Designing a minibinder against a phosphoglycerate mutase

A tryptophan on a surface loop, offering both a broad ring and backbone hydrogen bonds, is the landmark of this site on phosphoglycerate mutase from an unclassified Xanthomonadaceae bacterium. Every structure and every verdict on binding here is computed, and none is measured.

Target sequence: MQHLILIRHAHALTATVGQADFDRELSTPGISEARSTGQWLQQQAWQADIVLTSPARRTRQTLDGLQAGGWSLPAAHFEPRLYEATLGMLLAAIEDAVQAQPTARSLAVIAHNPGLEYLLVHLSDTGTLRWQGMPTAAAAVLRLNENMPLLAPGSATITGFHVP

Starting binder: QRRVNLSAEKFRAMMRFFAAAGPDGEEAALELFKSEGDEDIEIGIKMLKEEFENASPEEMRVYRKYYLPQ

In silico complex, binder last:
């Protein structure tokens, strides 16, 4: 595994009365955000061999927007553990995905804050990196240090970052 | 966009502390991580205490794997 691409879902509407959080949909600006991020990922020639996504409506709609923006992706794996995942659940899900496809070189994760922000800080190879926010539809591209254990603290360099 | 003025090095040190001490260590963490600088130490400690307080057994296994010595 060489690259990890972290994507926060795009801007979503507040739940209406009786609507489950899981079913919240993207706003109109959120759809545009996801398309912009998909365009950027394609223009930068980033690829993902594995796509993991939270099954929430807003993360699925974000995935659709990324593809509408031109980012060519394989079929996504809908991972229930990614729904509002903590740092620990993100690490567990990524470990399992890499073990299931050990020849894959790149993994995209579409999920939620604050878990994604914690994961970014956990992986960063610079001690001086300040806590970096992930705005809606932001994409962080990480290069993994292959000389370190998978997902070890400080084992990645941020090589791309997009805010739509 | 919420900004927390906390370095990755400090975040990982707090993770190591809570992986060993558990969420009940918040008060000890506040004493240990008193900074001379302008870092958001209290906010970081409260966020990570909550992370460990709500951690499932699988999450605790993962945190211990990455943050405690073998």
């Amino acid at each position: 595994m060489q690259h990890l691409i972290l994507i926060r879902h795009a801007h979503a509407l507040t739940a209406t009365v009786g609507q489950a959080d899981f079913d919240r949909e993207l706003s109109t600006p959120g759809i545009s955000e996801a398309r912009s991020t998909g365009q950027w990922l394609q223009q930068q020639a980033w690829q993902a061999d594995i796509v993991l996504t939270s099954p929430a409506r807003r993360t699925r709609q974000t995935l659709d927007g990324l593809q509408a923006g031109g980012w060519s992706l394989p079929a996504a794996h809908f991972e229930p553990r990614l729904y509002e995942a903590t740092l620990g659940m993100l690490l567990a899900a990524i470990e399992d995905a890499v073990q299931a496809q050990p020849t894959a070189r790149s993994l995209a994760v579409i999920a939620h804050n604050p878990g994604l922000e914690y994961l970014l800080v956990h992986l960063s190879d610079t001690g001086t990196l300040r806590w970096q926010g992930m705005p809606t539809a932001a994409a962080a591209v990480l290069r993994l240090n292959e000389n370190m254990p998978l997902l070890a603290p400080g084992s990645a360099t941020i090589t791309g970052f997009h805010v739509p | 966009q919420r900004r927390v003025n906390l370095s990755a090095e400090k975040f990982r040190a707090m993770m190591r502390f809570f992986a060993a001490a558990g969420p009940d260590g918040e008060e000890a963490a506040l004493e240990l991580f008193k900074s001379e600088g302008d870092e958001d130490i209290e906010i970081g400690i409260k966020m990570l205490k909550e992370e460990f307080e709500n951690a499932s057994p699988e999450e605790m296994r993962v945190y211990r794997k990455y943050y405690l010595p073998q």

The binder has 70 residues, so any residue numbered higher belongs to the target, and all mutations are in the binder. Its opening loop runs along that tryptophan, Trp131. Helix 1 meets Tyr118, Val121 and His122, helix 3 touches Tyr118, and helix 4 reaches from Thr86 past Glu95 to Pro153. Each variant is made from, and compared with, the best design so far, called the incumbent.

What happens with Arg12→Ser/Val62→Ala/Tyr67→Glu, in helices 1 and 4?

Result: predicted binding is far weaker, and no reliable complex emerges. In the incumbent, Arg12 hydrogen-bonds to the backbone of Val121 and Ser124, Val62 rests on Leu91, and Tyr67 engages His122 and Pro153. Each replacement is smaller, so the variant may simply leave too much surface uncovered.

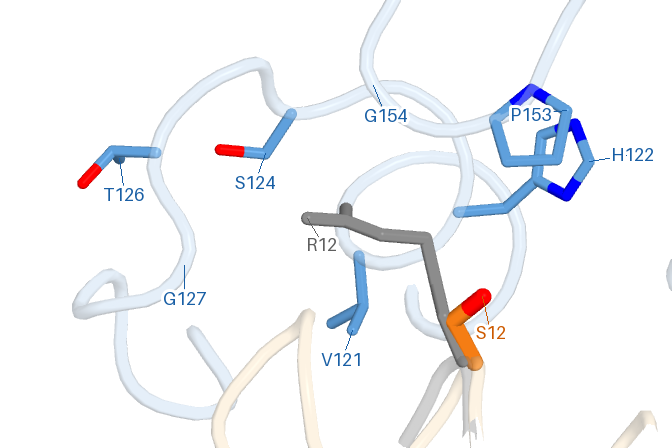
Arg12→Ser, laid onto the earlier pose near Val121, Ser124 and Pro153, with the old side chain gray, the new one orange and target residues blue. Each close-up shows one of several predicted models, with close polar atoms joined by dashes; the text counts only contacts that most of the models share.

How does Asn5→Glu/Tyr67→Phe fare?

Result: a large predicted loss. Asn5 hydrogen-bonds to Arg130, whereas Glu5 only lies against it, despite the complementary charge. Phe67 touches His122 and Leu87 but lacks the hydroxyl for a hydrogen bond, and both it and Tyr66 leave Pro153. The tyrosine hydroxyl may hold this end of helix 4 in place, though the loop mutation could share the blame.

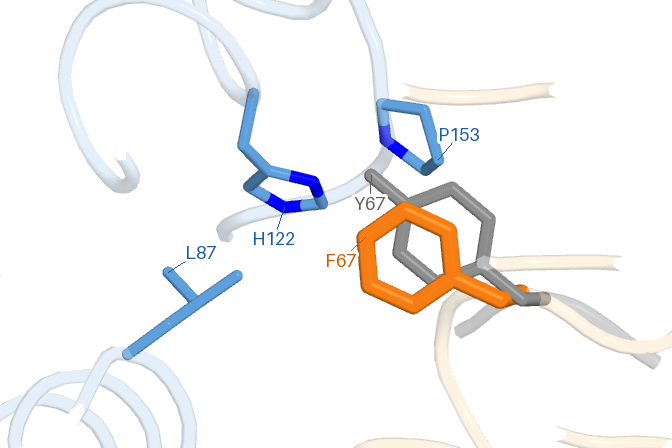
Tyr67→Phe, with the target's Leu87, His122 and Pro153.

And Val4→Pro/Arg12→His/Arg16→Lys, in the opening loop and helix 1?

Result: predicted binding is improved, and this variant becomes the incumbent. His12 keeps the contacts with the Val121 backbone and Pro153, trades the Ser124 hydrogen bond for one to the His122 backbone, and also lies against His122. Pro4 only grazes Trp131, where valine packed, and position 16 has no lasting contact either way. Arg3 now nestles against Glu117 and Met15 against Leu87. Proline may stiffen the loop, but no mutation can be credited alone.

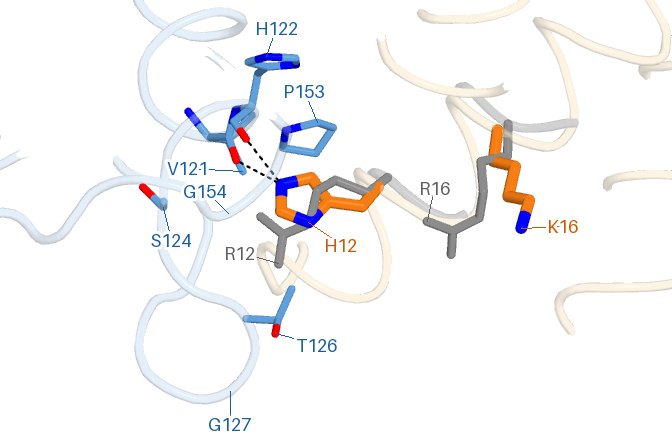
Arg12→His/Arg16→Lys, with the target's Val121, His122, Ser124 and Pro153.

What about Ala8→Ile/Glu9→Ser, at the start of helix 1?

Result: predicted binding is essentially unchanged, so the incumbent stays. Ile8 keeps alanine's Ser124 contact and backbone hydrogen bond to Leu129, and adds Val121. Ser9 gives up Thr126 and merely brushes Gly127, while Phe11 slips off Tyr118. There appears to be room for a larger nonpolar group at position 8.

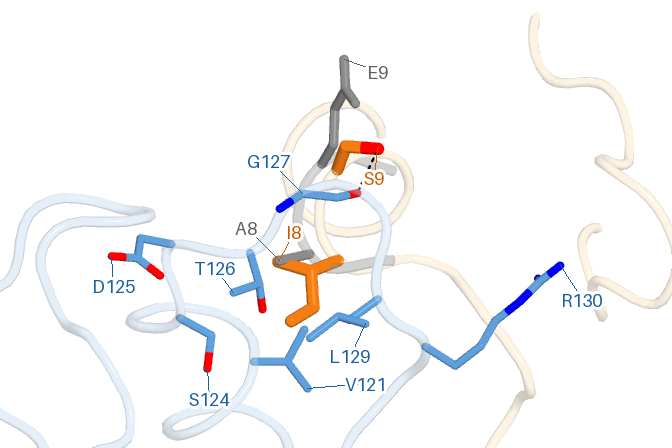
Ala8→Ile/Glu9→Ser, with the target's Val121, Ser124, Thr126 and Leu129.

Where does Arg3→Gln/Ser7→Asp/Tyr66→Phe leave us?

Result: the combination is predicted to be tolerated, without displacing the incumbent. Gln3 replaces a salt bridge to Glu117 with a hydrogen bond. Position 7 stays marginal, though the backbone of Leu6 switches partners from Trp131 to Leu129. Phe66 loses tyrosine's hydrogen bond to Glu95 and its reach to Ala152 and Pro153, yet still covers Leu91, His122 and Leu151. The ring seems to matter more here than the hydroxyl.

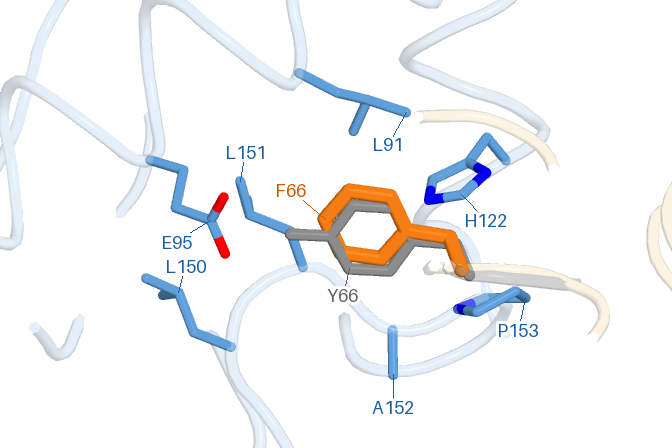
Tyr66→Phe, with the target's Leu91, Glu95, His122 and Leu151.

What comes of Ala8→Trp/Glu9→Thr/Met47→Trp?

Result: predicted binding is reduced. Trp8 reaches Pro153 and Gly154 and hydrogen-bonds to the backbone of Val121 and Ser124, but the backbone link to Leu129 goes, as does the bond from His12 to Val121. Thr9 leaves Thr126, and Trp47 sits on Tyr118 as methionine did. Glu58 also ends up near the like-charged Asp96. One reading is that the big ring at position 8 competes with His12 for space.

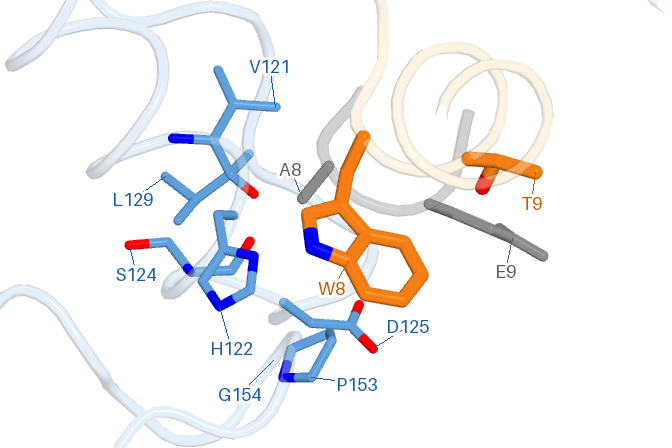
Ala8→Trp/Glu9→Thr, with the target's Val121, Ser124, Pro153 and Gly154.

How do the loop mutations Arg3→His/Leu6→Val compare?

Result: neither superior nor inferior by the score, and the incumbent remains. His3 abandons the Glu117 salt bridge, instead lying along Trp131, Gln132 and Gly133 and hydrogen-bonding to that loop's backbone. Val6 preserves the backbone pairing with Trp131 and also packs against it. The loop evidently has more than one workable arrangement.

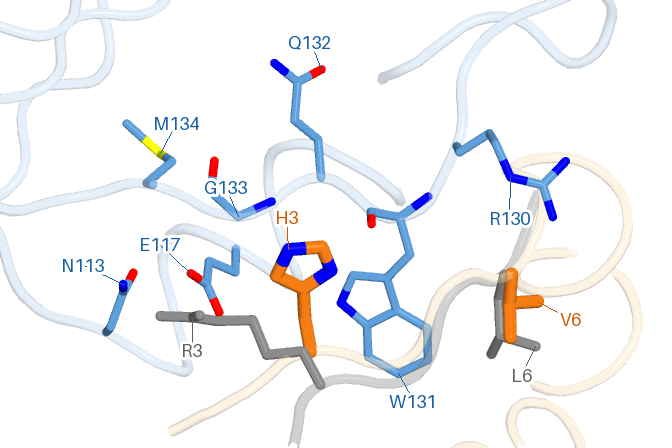
Arg3→His/Leu6→Val, with the target's Glu117, Trp131, Gln132 and Gly133.

What follows from Leu6→Glu/Glu59→Leu?

Result: the pair is predicted to be severely damaging, with no dependable placement on the target. In the incumbent, Leu6 pairs with the Trp131 backbone, while Glu59 hydrogen-bonds to Thr86 and lies over Gly88 and Met89. Leucine's side chain cannot make that bond, and glutamate brings charge to a nonpolar position beside the tryptophan. Either could be responsible.

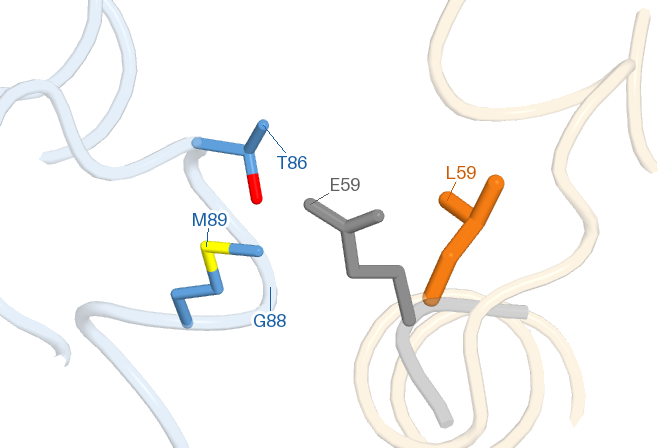
Glu59→Leu, with the target's Thr86, Gly88 and Met89.

What of Glu51→Ile/Glu59→Tyr/Tyr66→Glu, in helices 3 and 4?

Result: much weaker predicted binding, and the docking is too uncertain to read. The incumbent's Glu51 touches Thr86 and Tyr118, Glu59 bonds to Thr86, and Tyr66 covers the patch around Leu91 and Leu151. Glutamate at 66 would remove that ring and put an acid beside Glu95, a plausible cause, although the other mutations also disturb the neighbourhood of Thr86.

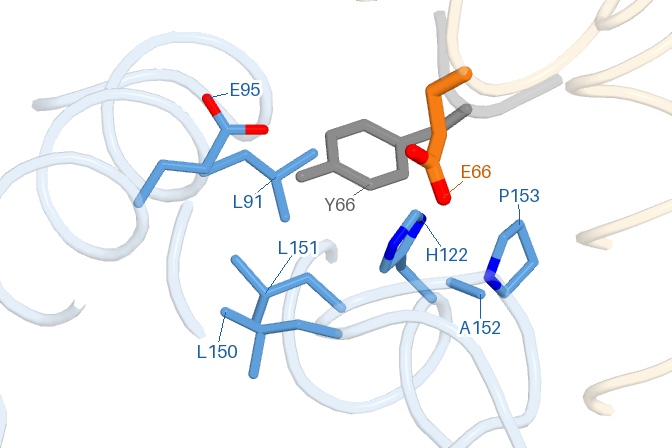
Tyr66→Glu, laid onto the earlier pose near the target's Leu91, Glu95 and Leu151.

How does Pro4→Tyr/Leu6→Met/Glu59→Ser turn out?

Result: a predicted loss. Tyr4, like proline, only skims the target. Met6 loses the backbone pairing with Trp131, and Arg3 lets go of Glu117 and Gly133. Ser59 retains the Thr86 hydrogen bond but none of glutamate's packing. A loosened opening loop is a reasonable explanation, though the smaller residue at 59 may contribute.

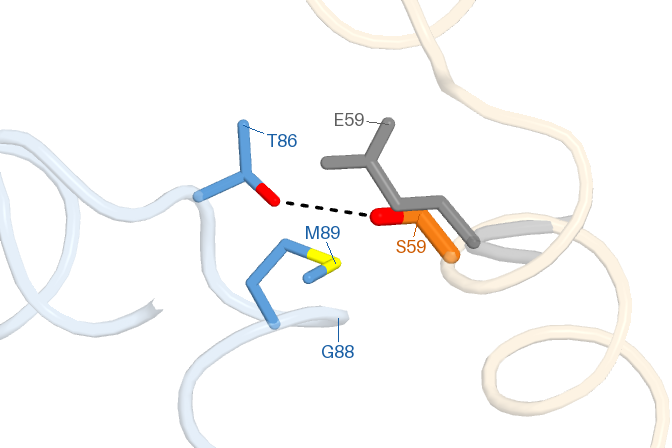
Glu59→Ser, with the target's Thr86, Gly88 and Met89.

What is the effect of Ala8→Val/Val62→Gln/Tyr67→Arg?

Result: far inferior by the score. Val8 lies on Val121, Ser124 and Thr128, without alanine's backbone bond to Leu129. Gln62 stays on Leu91, leaves Gly88, and adds Ala92 and a hydrogen bond to Glu95. Arg67 finds no stable partner, where tyrosine held His122 and Pro153. Tyr66 now bonds to His122, but that apparently does not compensate, and suspicion again falls on the missing Tyr67.

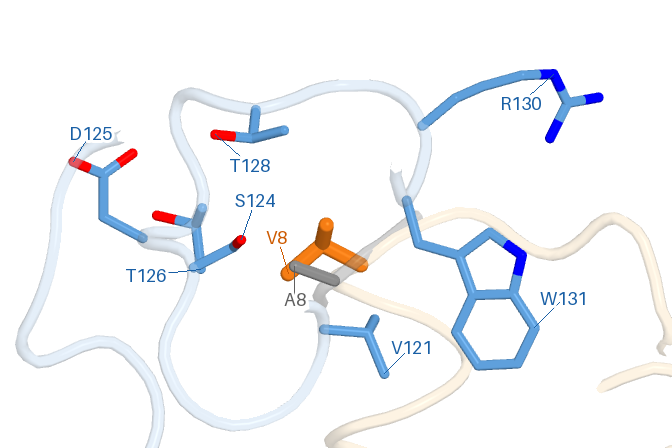
Ala8→Val, with the target's Val121, Ser124 and Thr128.

And Glu58→Asn/Val62→Asn, a turn apart on helix 4?

Result: predicted binding is weaker. Asn58 loses glutamate's contact with Met89. Asn62 only brushes Gly88 and Ala92, where valine sat on Gly88 and Leu91, and Tyr66 eases away from Glu95 and Ala152. Short polar side chains probably cover this largely nonpolar stretch poorly.

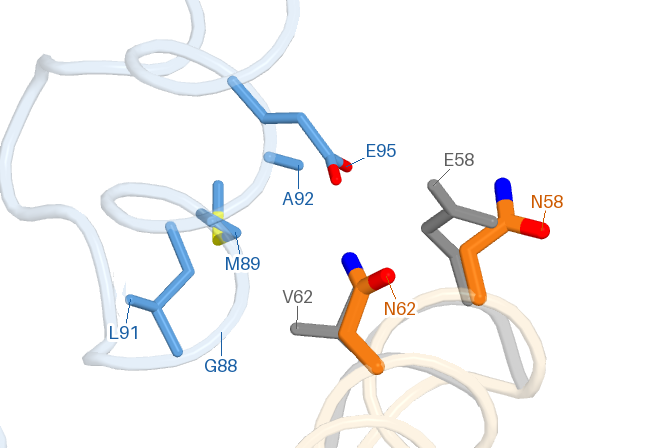
Glu58→Asn/Val62→Asn, with the target's Gly88, Met89, Leu91 and Ala92.

What does Ala8→Leu/Lys65→Glu do?

Result: predicted binding is sharply reduced. Leu8 touches Val121, Ser124 and Thr128 but drops the backbone bond to Leu129. Lys65 forms a salt bridge with Glu95 in the incumbent, whereas Glu65 sets one negative charge against another, and Tyr66 loses Pro153. Repulsion is the likelier culprit, since the similarly sized isoleucine was tolerated at position 8, though leucine is not cleared.

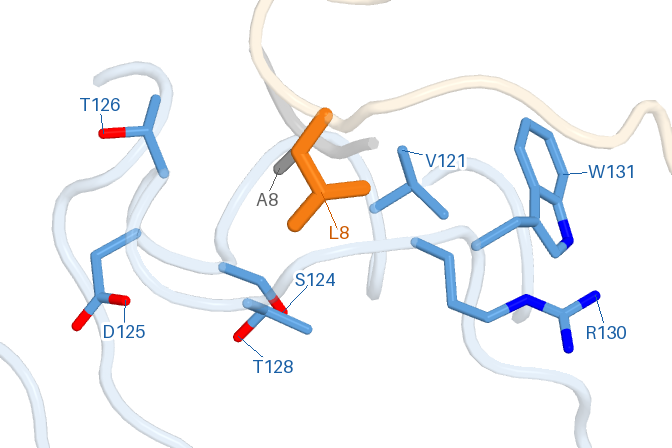
Ala8→Leu, with the target's Val121, Ser124 and Thr128.

How does His12→Arg/Lys16→Arg/Glu59→Asp perform?

Result: predicted binding is about the same, and the incumbent is kept. Arg12 returns to the backbone of Val121 and Ser124 while touching His122 and Pro153, and position 16 remains uninvolved. Asp59 holds Thr86 but no longer reaches Gly88 or Met89. Both arginine and histidine seem to suit position 12, which cautions against crediting His12 for the earlier predicted gain.

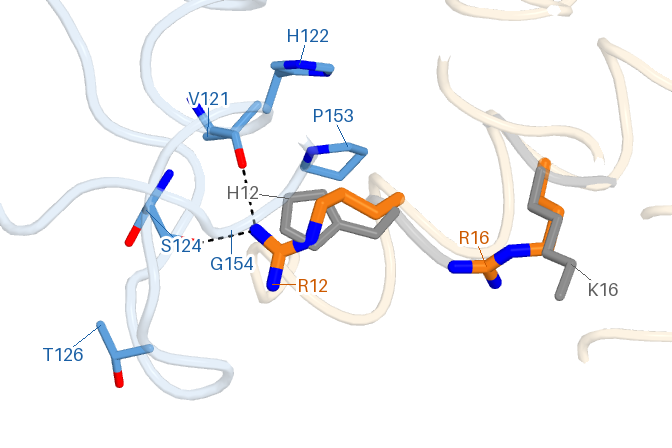
His12→Arg/Lys16→Arg, with the target's Val121, His122, Ser124 and Pro153.

What should we expect of Arg3→Glu/Glu51→Met/Glu59→Arg?

Result: a heavy predicted loss, with no trustworthy bound structure. Glu3 would face Glu117 with a like charge, where arginine made a salt bridge. Met51 changes a contact with Thr86 and Tyr118, and Arg59 replaces the acid bonded to Thr86 with a long cation. Either charge reversal might be enough.

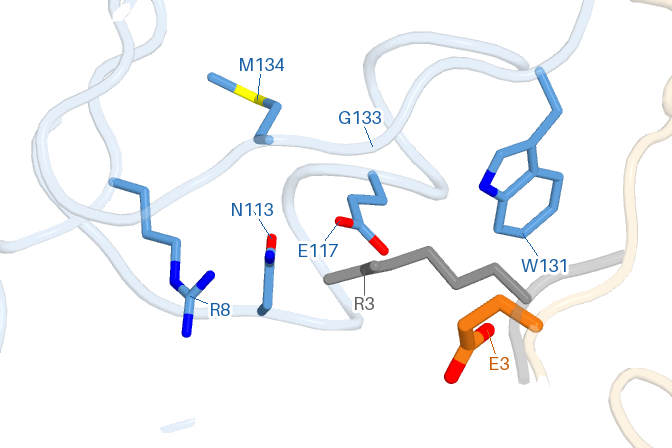
Arg3→Glu, laid onto the earlier pose near the target's Glu117, Trp131 and Gly133.

What happens with Ala8→Pro/Glu59→Asp?

Result: this pair is predicted to be advantageous, and it gives the new incumbent. Pro8 gives up alanine's backbone bond to Leu129 and settles on Val121, Ser124 and Thr128. Asp59 keeps the Thr86 hydrogen bond while withdrawing from Gly88 and Met89. Valine and leucine at position 8 touched the same residues in variants that fared badly, so contacts alone do not explain the result. Proline fits well at the start of a helix and may steady it, but neither mutation is tested alone.

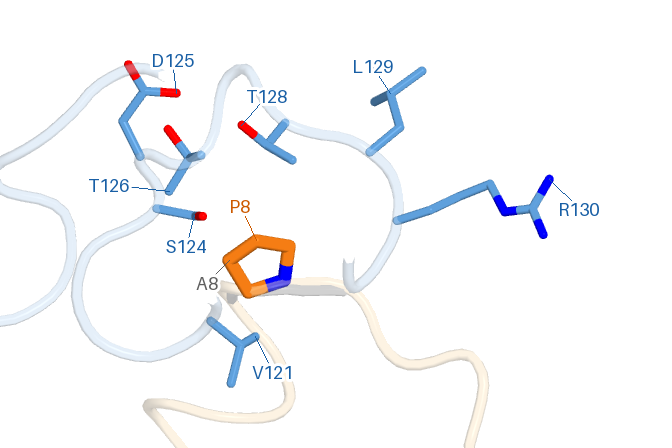
Ala8→Pro, with the target's Val121, Ser124 and Thr128.

And how does Leu6→Glu/Ser7→Phe/Glu58→Trp fare?

Result: predicted binding is much weaker, so the incumbent stands. Glu6 loses both the packing and the backbone pairing with Trp131, and Phe7 lacks even serine's light touch on Leu129. Pro4 leaves Trp131 and Pro8 leaves Thr128. Trp58 extends glutamate's Met89 contact to Gly88 and Ala92, but that apparently cannot offset a loop peeling away.

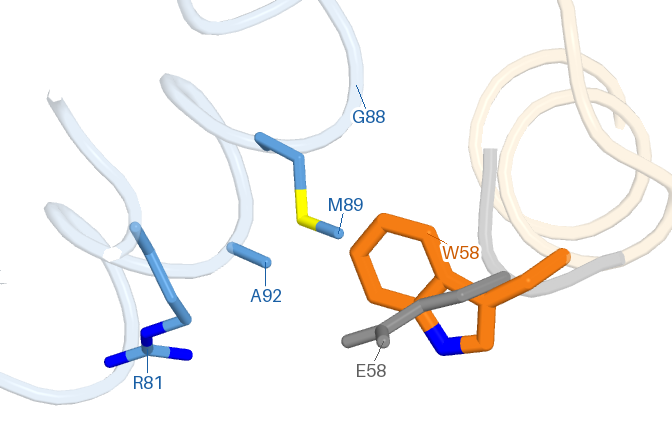
Glu58→Trp, with the target's Gly88, Met89 and Ala92.

The best design overall carries Val4→Pro/Ala8→Pro/Arg12→His/Arg16→Lys/Glu59→Asp. Its predicted binding is stronger than the starting binder's, and its interface is modelled with confidence.

Final binder: QRRPNLSPEKFHAMMKFFAAAGPDGEEAALELFKSEGDEDIEIGIKMLKEEFENASPEDMRVYRKYYLPQ

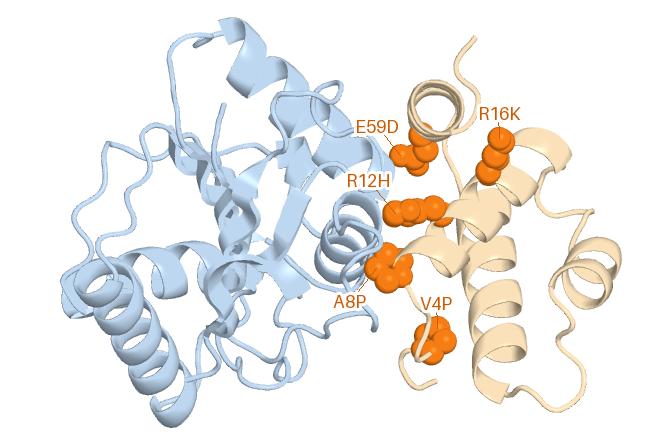
The final complex, with the target pale blue, the binder pale orange and side chains that differ from the start as orange spheres.

So what does this target want? Most mutations came in groups, so these preferences are inferences. Along the Trp131 loop, the predictions favor leucine or valine at binder position 6, with its backbone paired to the target, and arginine, glutamine or histidine at 3. Proline at 4 and 8 belongs to the best design. Position 12 suits histidine or arginine, which can hydrogen-bond to the backbone around Val121. Phe11, never mutated, sits among Tyr118, Val121, His122 and Trp131, with Met47 and Glu51 also on Tyr118.

On helix 4, the predictions favor aspartate or glutamate at 59 for Thr86, valine at 62 for Leu91, lysine at 65 for Glu95, an aromatic ring at 66, and tyrosine at 67 for His122 and Pro153. Tyr63, also untested, covers Leu87 and Gly88.

They disfavor acids at 3, 65 and 66, facing Glu117 or Glu95, as well as glutamate at 6, tryptophan at 8 and leucine, tyrosine or arginine at 59. Every variant that replaced Tyr67 fared far worse in the predictions, even when phenylalanine preserved the ring.